# Design review: a minibinder against a glucose-subfamily PTS IIA component

The target is the IIA component of a glucose-subfamily phosphotransferase system (PTS) from Bacillota, a protein that relays a phosphoryl group during sugar uptake. Its site is formed from short helices, strands and loops, and combines a hydrophobic patch with histidines and acidic side chains. Every structure and binding outcome here is a computed prediction, with no laboratory measurement behind it.

Target sequence: MFGFGKKEKEIYAPVDGELIQINQVNDPVFSTKAMGEGFAIDPSNGKIFSPIKGTVTSIFPTKHAIGLVDKDGLEVLIHIGIDTVELAGEGFELLVAEGAKVKPSTPLVKVDLDYLAEKGKEATTMIVFPNLKEKKLSIHPGVVEAAATIGTLE

Starting binder, 67 residues: NERKERVEKMKKIMKLQLEKVKKGKEKGFSVEDYLYSYSIPFIKDEEDKKVFKKLLKKLEEEVKKEQ

In silico complex, binder last:
Amino acid sequence: MFGFGKKEKEIYAPVDGELIQINQVNDPVFSTKAMGEGFAIDPSNGKIFSPIKGTVTSIFPTKHAIGLVDKDGLEVLIHIGIDTVELAGEGFELLVAEGAKVKPSTPLVKVDLDYLAEKGKEATTMIVFPNLKEKKLSIHPGVVEAAATIGTLE
Amino acid sequence: NERKERVEKMKKIMKLQLEKVKKGKEKGFSVEDYLYSYSIPFIKDEEDKKVFKKLLKKLEEEVKKEQ
Repeated sequence: MFGFGKKEKEIYAPVDGELIQINQVNDPVFSTKAMGEGFAIDPSNGKIFSPIKGTVTSIFPTKHAIGLVDKDGLEVLIHIGIDTVELAGEGFELLVAEGAKVKPSTPLVKVDLDYLAEKGKEATTMIVFPNLKEKKLSIHPGVVEAAATIGTLE
Repeated sequence: NERKERVEKMKKIMKLQLEKVKKGKEKGFSVEDYLYSYSIPFIKDEEDKKVFKKLLKKLEEEVKKEQ
């Protein structure tokens, strides 16, 4: 009889849409993995949930980026859209505050996808792990639904 | 070690964004507007905040020199 501790962490879809590889994102900071390993979703609606169980550590004043940490110190960055800092917070409605405890069923921000499109912004939403180090992200492209398990970190 | 890696990451991100920062500055956006979201994992540490601000100031000076 062999016992072992749970080593993998479950990662959840933050939004309905199509999951794509991070190297396909139209932003070289993400596509070259300068921010670390990750994935992206081209969203089909604008309600963004947490990809992990954890705590909100930071929210950018323009609301397009949210930092999270889990109980083990895993850092997660959610970056909503490409060049969406230029919207100055327009099109984003925060649903949480810094310090909030979150889980995959917790909505974080509501994004007006029609507004982003009207302003010529791609809504591609990046999820990256800046301090992943040697852990391996196992995730596959395809259609996903918010809060569904989509992969693991091991 | 980990701080050194975070600083090098900050520098790399700033280099990758340099042309976008220049165009954004001409539109009236600050250098910080483009870089803050990439640095969110580093801002909570007071020493990282000091390093970030120093690098940001250097980038602003570099953008100004090329105008």

The binder initially engages the site mainly through its first two helices. On helix 1, Ile13, Leu16 and Gln17 meet the target's Val29, while Lys20 forms salt bridges with the target's Asp27 and Asp83. On helix 2, Tyr34 hydrogen-bonds to the target's Glu86, and Tyr38 lies against the target's Val29, Phe30 and Met35 while hydrogen-bonding to its Asp27.

Each step edits the binder and compares the result with the parent sequence, meaning the best design so far.

## Step 1: Positions 16, 32 and 34

With histidine in place of Leu16, glycine in place of Glu32 and glutamine in place of Tyr34, predicted affinity is far lower. The variant cannot be placed reliably on the target. It gives up a leucine that covers the target's Pro28 and Val29, and the ring beside the target's Glu86. Glu32 has no stable contact, but glycine could loosen helix 2. Any of the three may be responsible, and none is kept.

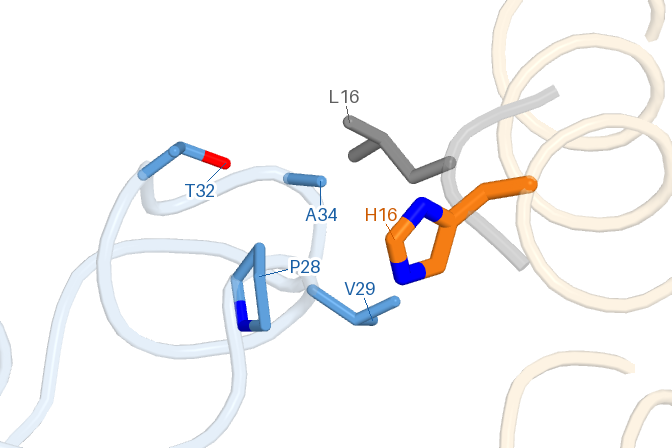
Histidine in place of Leu16 near the target's Pro28 and Val29, with the old side chain gray, the new one orange and target residues blue. The close-ups each come from a single predicted structure, whose polar contacts are dashed; the text counts only contacts that most of the models share.

## Step 2: Positions 29, 37 and 63

Predicted binding with tyrosine in place of Phe29, aspartate in place of Ser37 and isoleucine in place of Val63 surpasses that of the parent sequence. Where serine only grazes the site, Asp37 rests against the target's Phe60 and hydrogen-bonds to its His64 and His79. A carboxylate suits histidine donors, making this the likeliest contributor, though the edits arrive together. The binder's loop residue Tyr29 stays against the target's Glu86, and Ile63 makes no lasting contact. All three edits carry forward.

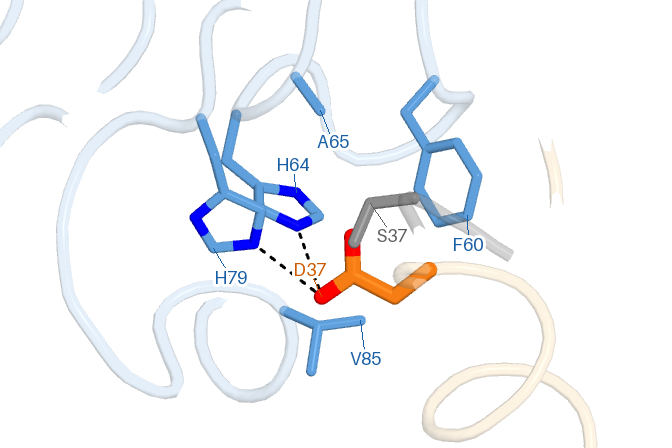
Aspartate in place of Ser37, with the target's Phe60, His64 and His79.

## Step 3: Position 37

According to the model, leucine in place of Asp37 decreases binding. Leucine still meets the target's Phe60 but cannot hydrogen-bond to its histidines, and the binder's Tyr34 also loses the target's Glu86. New contacts elsewhere do not make up the difference, which suggests that this spot needs a polar partner. Asp37 stays.

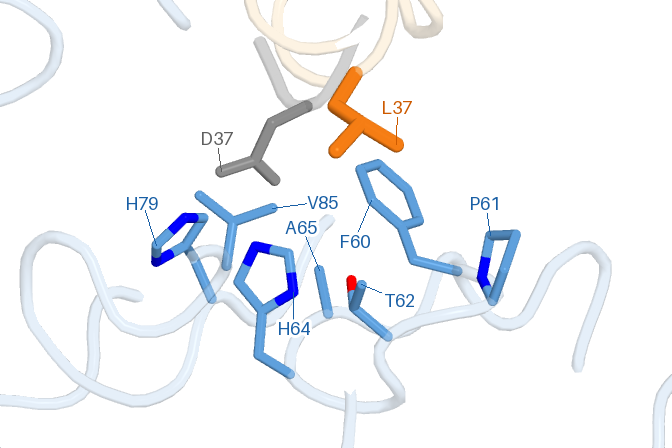
Leucine in place of Asp37, with the target's Phe60, His64 and His79.

## Step 4: Position 34

Histidine in place of Tyr34, when introduced into the parent sequence, shifts predicted binding sharply downward. Tyrosine lies against the target's Val85 and Glu86 and hydrogen-bonds to the latter. The shorter histidine may fail to reproduce that fit in this background, but no dependable complex emerges to confirm it. The edit is dropped.

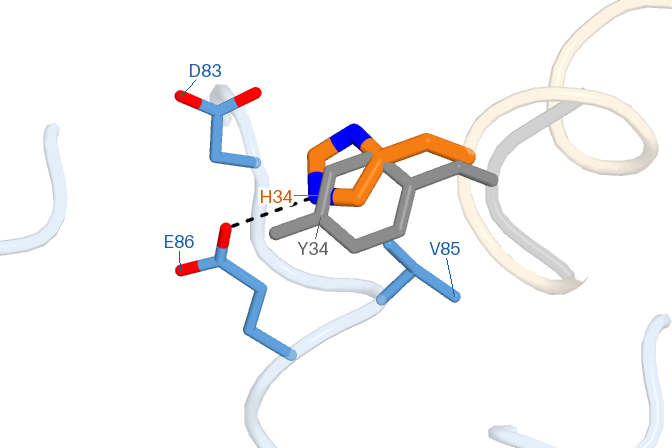
Histidine in place of Tyr34, with the target's Asp83, Val85 and Glu86.

## Step 5: Positions 13, 20 and 38

The predicted effect of arginine in place of Ile13, histidine in place of Lys20 and isoleucine in place of Tyr38 is strongly detrimental. The binding arrangement becomes uncertain. The edits put a charge where the binder meets the target's Val29, remove the lysine bridging the target's aspartates, and take the ring off the hydrophobic patch. Their shares cannot be separated, and all are discarded.

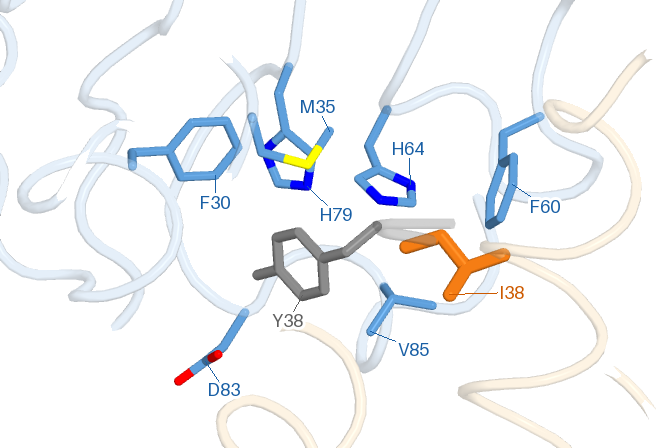
Isoleucine in place of Tyr38, overlaid on the parent's pose near the target's Phe30, Met35 and His79.

## Step 6: Position 41

With tryptophan in place of Pro41, predicted affinity is about the same. Proline, on helix 2, touches the target's Met35 and Pro130, whereas the much larger indole reaches the target's Gly67 instead. One contact surface seems to be traded for another, and the parent sequence stands.

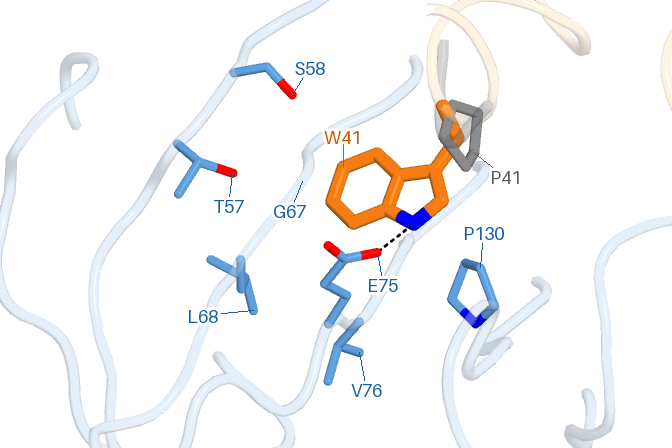
Tryptophan in place of Pro41, with the target's Gly67, Glu75 and Pro130.

## Step 7: Positions 34, 40 and 42

Predicted binding with alanine in place of Tyr34, alanine in place of Ile40 and asparagine in place of Phe42 trails that of the parent sequence by a wide margin. The model finds no convincing placement. In the parent, these helix 2 residues meet the target's Glu86, Phe60 and Met35, respectively. Shrinking them together may remove too much contact surface, though no single edit can be blamed. The set is rejected.

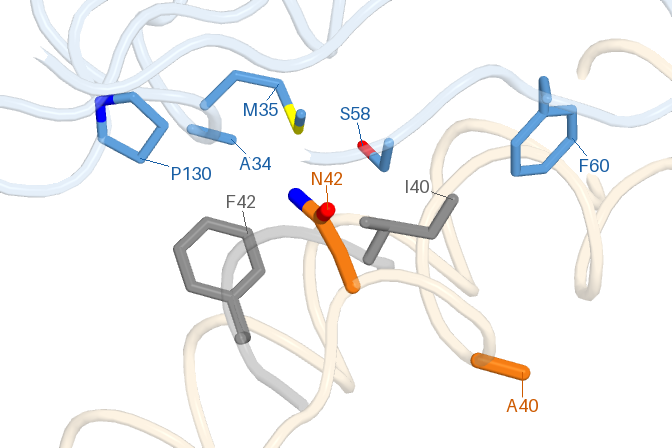
Asparagine in place of Phe42 and alanine in place of Ile40, overlaid on the parent's pose near the target's Met35, Phe60 and Pro130.

## Step 8: Positions 9 and 29

In the model, methionine in place of Lys9 together with asparagine in place of Tyr29 greatly decreases binding. No trustworthy complex forms. Lys9 only brushes the target's Ala34, while the binder's Tyr29 lies against the target's Glu86. Losing that ring is a plausible but untested cause, and neither edit is kept.

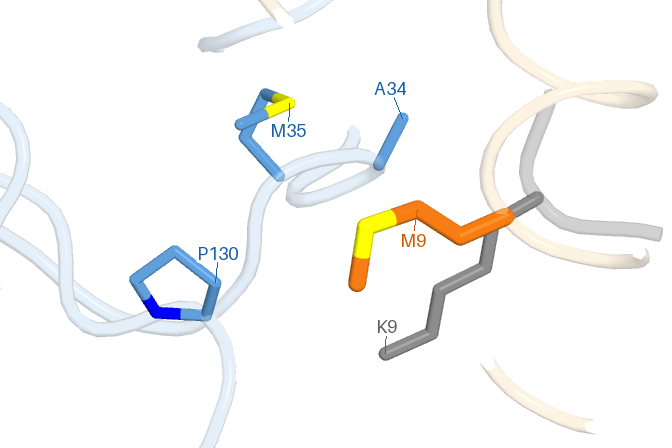
Methionine in place of Lys9, with the target's Ala34, Met35 and Pro130.

## Step 9: Positions 12 and 20

Arginine in place of Lys12 and alanine in place of Lys20, added to the parent sequence, shift predicted binding very unfavorably. The binder's position is left unresolved. The first edit preserves a charge at the margin, near the target's Ala34. The second leaves no polar group facing the target's Asp27 and Asp83, which may matter more. Both lysines stay.

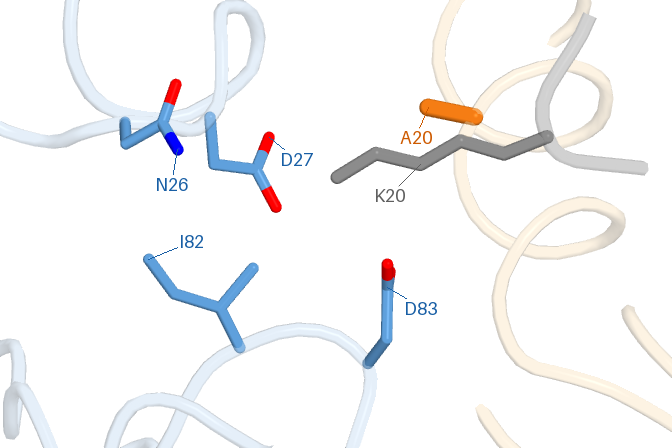
Alanine in place of Lys20, overlaid on the parent's pose near the target's Asp27 and Asp83.

## Step 10: Positions 36 and 38

The modelled effect of phenylalanine in place of both Tyr36 and Tyr38 is detrimental. Phe38 still covers the target's Val29, Phe30 and Met35 but lacks the hydroxyl that bonds to its Asp27. Position 36 goes from no stable contact to skimming the target's Phe60, and the binder's Ile40 and Pro41 lose their contacts. The missing hydrogen bond probably contributes, and both tyrosines remain.

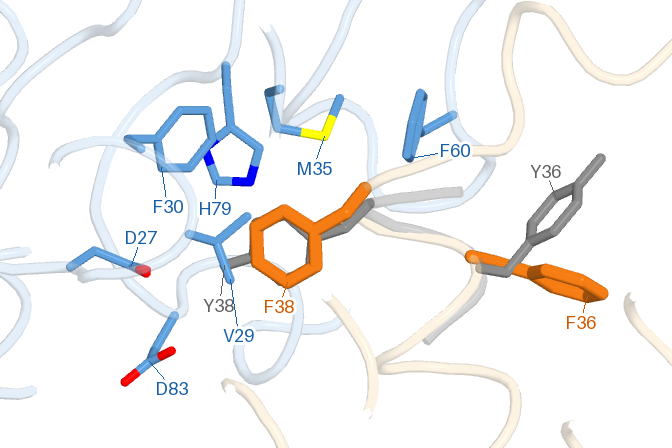
Phenylalanine in place of Tyr38 and Tyr36, with the target's Asp27, Phe30, Met35 and Phe60.

## Step 11: Positions 20, 38 and 41

With tyrosine in place of Lys20, leucine in place of Tyr38 and isoleucine in place of Pro41, predicted affinity is lower. Tyr20 exchanges the salt bridges for a hydrogen bond to the target's Asp83. Leu38 keeps the hydrophobic patch but loses the bond to the target's Asp27, while Ile41 extends to the target's Phe60 and Leu77. The added nonpolar contact apparently fails to repay the polar losses, and the edits are dropped.

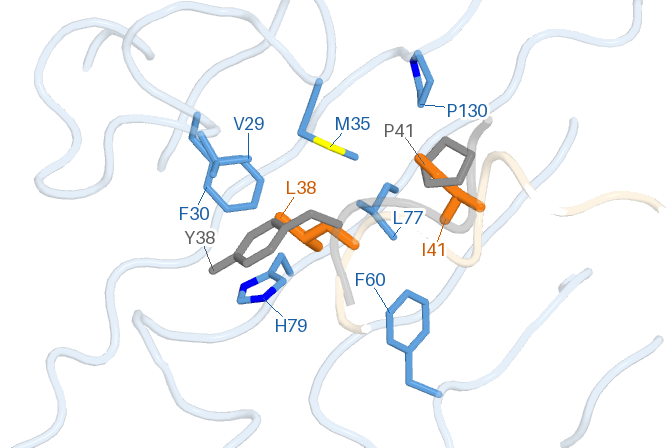
Leucine in place of Tyr38 and isoleucine in place of Pro41, with the target's Phe30, Met35, Phe60 and Leu77.

## Step 12: Position 33

Predicted binding with tyrosine in place of Asp33 trails that of the parent sequence. Aspartate, on helix 2, is only just in reach of the target's Val85, whereas tyrosine settles against both that residue and the target's Thr62. The binder's Pro41 loses the target's Met35, but the contacts do not clearly explain the decline. Asp33 stays.

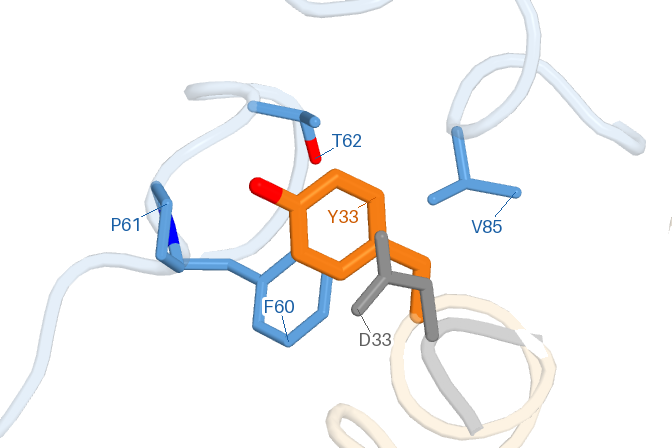
Tyrosine in place of Asp33, with the target's Thr62 and Val85.

## Step 13: Position 42

According to the model, tryptophan in place of Phe42 decreases binding. The larger ring leaves the target's Met35 for its Leu77 and Pro130. The binder's Pro41 swaps its usual partners for the target's Phe60, which Ile40 loses. The extra bulk seems to unseat this end of helix 2, and phenylalanine is retained.

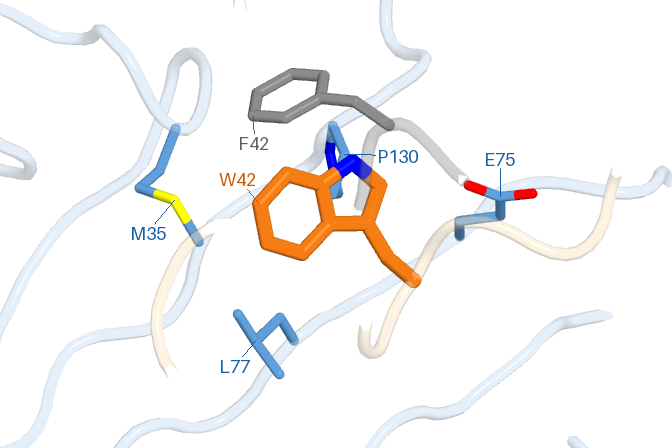
Tryptophan in place of Phe42, with the old binder overlaid on the new pose near the target's Met35, Leu77 and Pro130.

## Step 14: Positions 17, 27 and 34

Alanine in place of Gln17, arginine in place of Lys27 and histidine in place of Tyr34, combined in the parent sequence, shift predicted binding favorably. His34 keeps tyrosine's contacts with the target's Val85 and Glu86, hydrogen bond included, and adds the target's Asp83. Ala17 largely withdraws from the target's Val29, and the binder's Arg27, like the lysine, only grazes the target's Glu86.

The same histidine fares very poorly alone in step 4, so its value evidently depends on one or both companion edits. The contacts do not reveal how. All three carry forward.

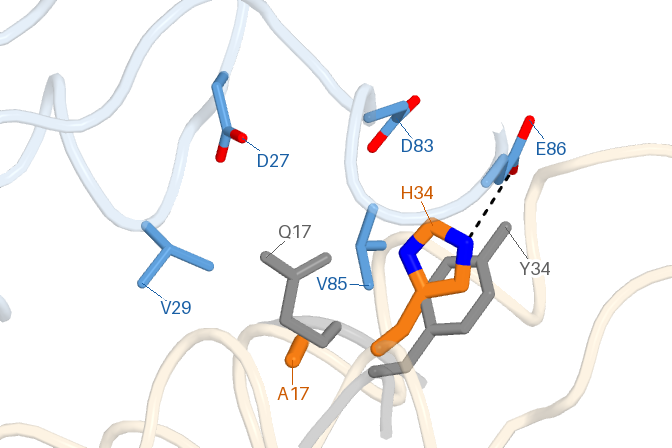
Histidine in place of Tyr34 and alanine in place of Gln17, with the target's Val29, Asp83, Val85 and Glu86.

## Step 15: Positions 17 and 41

The predicted effect of tryptophan in place of Ala17 and tyrosine in place of Pro41 is strongly detrimental. The complex is too uncertain to inspect. Large rings replace small residues beside the target's Val29 and Met35. Since position 41 tolerates tryptophan in step 6, crowding at position 17 is a reasonable guess. Neither edit is kept.

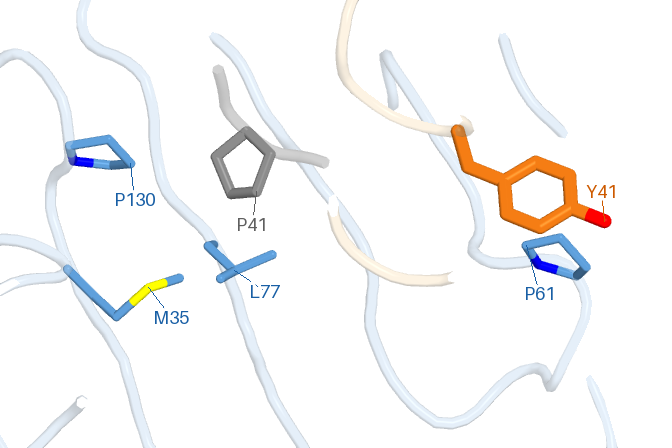
Tyrosine in place of Pro41, overlaid on the parent's pose near the target's Met35, Leu77 and Pro130.

## Step 16: Positions 20, 38 and 42

With glutamate in place of Lys20, serine in place of Tyr38 and tyrosine in place of Phe42, predicted affinity is far lower. The model cannot settle on a placement. Glutamate would likely repel the target's Asp27 and Asp83, serine would leave the hydrophobic patch uncovered, and tyrosine brings a hydroxyl toward the target's nonpolar Met35 and Pro130. Each could contribute, and all are discarded.

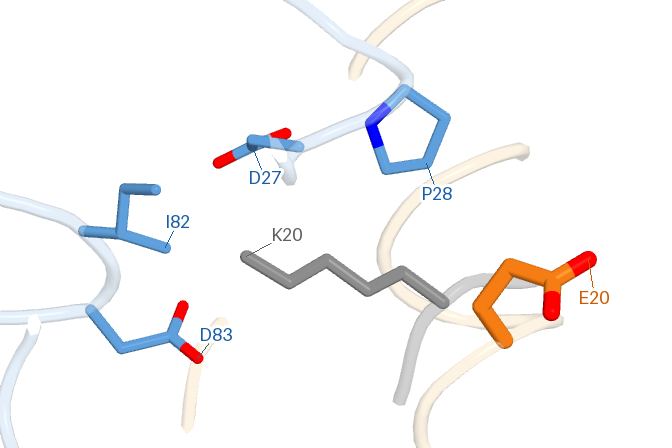
Glutamate in place of Lys20, overlaid on the parent's pose near the target's Asp27 and Asp83.

## Step 17: Position 40

Predicted binding with alanine in place of Ile40 surpasses that of the parent sequence. Alanine still touches the target's Phe60, while the binder's Asp37 gains contact with the target's His79 and Arg27 forms a salt bridge with the target's Glu86. The smaller side chain may let helix 2 seat better, which also suggests that step 7 suffers mainly from its other edits. Ala40 carries forward.

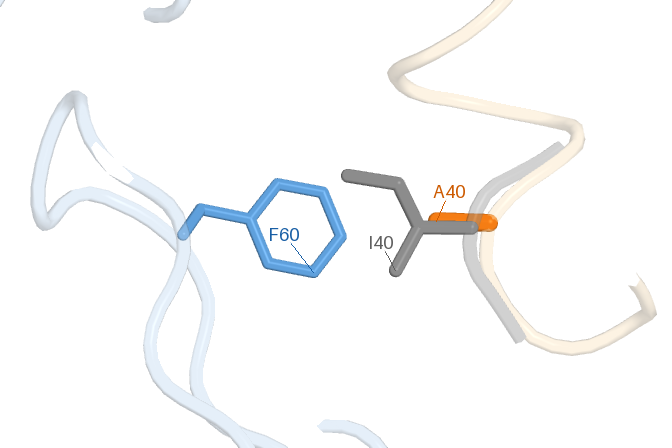
Alanine in place of Ile40, with the target's Phe60.

## Step 18: Positions 20 and 24

In the model, glutamine in place of Lys20 together with alanine in place of Gly24 increases binding. Gln20 gives up the salt bridges and only skims the target's Asp27 and Asp83, while Ala24, like glycine, is at the fringe of the target's Glu86. These contacts do not explain the gain. Alanine may stabilize helix 1, and the binder's Arg27 may supply enough positive charge nearby. Both edits carry forward.

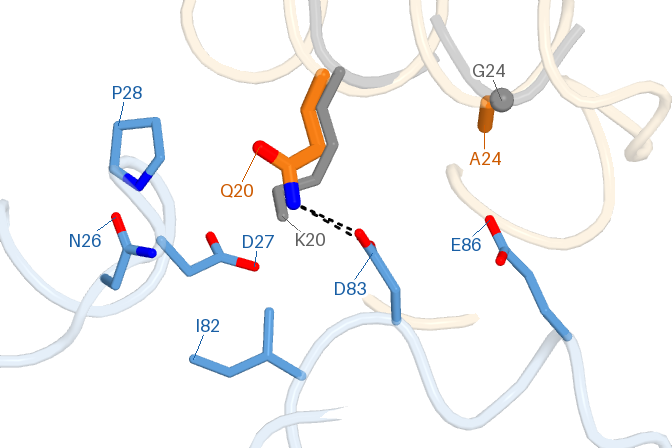
Glutamine in place of Lys20 and alanine in place of Gly24, with the target's Asp27, Asp83 and Glu86.

## Step 19: Positions 24, 34 and 44

Phenylalanine in place of Ala24, tyrosine in place of His34 and glutamine in place of Lys44, introduced into the parent sequence, shift predicted binding sharply downward. Phe24 now occupies the target's Val85 and Glu86, while Tyr34 lacks histidine's hydrogen bond and makes only faint contact, so the two rings may compete for space. Salt bridges from the binder's position 44 to the target's Glu75 and from Arg27 to the target's Asp83 also disappear. The set is rejected.

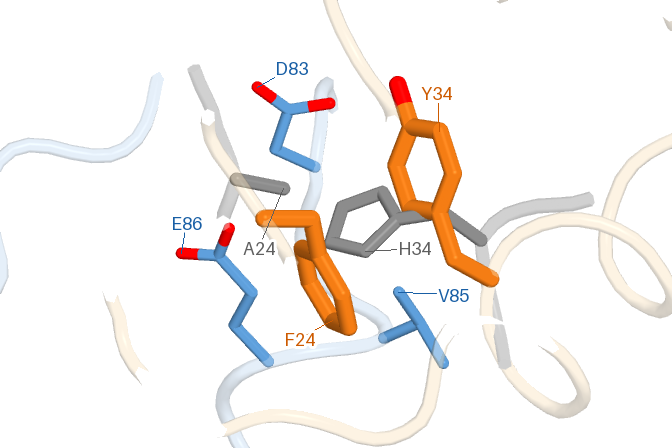
Tyrosine in place of His34 and phenylalanine in place of Ala24, with the target's Asp83, Val85 and Glu86.

## The resulting design

The best design is the one from step 18. It is predicted to bind far better than the start, with a confidently modelled interface, and it carries Ala17, Gln20, Ala24, Arg27, Tyr29, His34, Asp37, Ala40 and Ile63.

Final sequence: NERKERVEKMKKIMKLALEQVKKAKERGYSVEDHLYDYSAPFIKDEEDKKVFKKLLKKLEEEIKKEQ

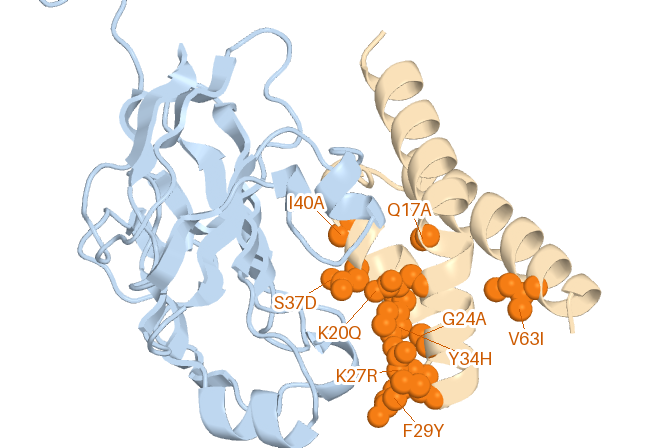
The whole final complex, with the target pale blue, the binder pale orange and side chains that differ from the start as orange spheres.

## What this target wants from a binder

The predictions favor an interface centered on helix 2. Binder position 37 prefers aspartate, which hydrogen-bonds to the target's His64 and His79. Tyrosine suits position 38, covering the target's Val29, Phe30 and Met35 while bonding to its Asp27; every replacement fares worse, though always alongside other edits. Small alanine is favored at position 40, against the target's Phe60, and the binder's Pro41 and Phe42 fit the target's Met35 and Pro130.

At the target's acidic Asp83 and Glu86, the predictions favor His34 with Arg27 and Ala17 as a set, with the binder's Tyr29 alongside. Position 20 can be neutral and polar, at least with Ala24 and Arg27 present. Around the edges, the binder's Ile13 meets the target's Val29, and its Glu5 and Lys44 pair with the target's Lys133 and Glu75, respectively, although none is tested alone.

The single edits argue against leucine at position 37, tyrosine at 33, tryptophan at 42 and histidine at 34 without its companions. Combined edits more tentatively warn against large rings at 17 or 24 and negative charge at 20. Added bulk generally brings no predicted gain, even where it makes new contacts.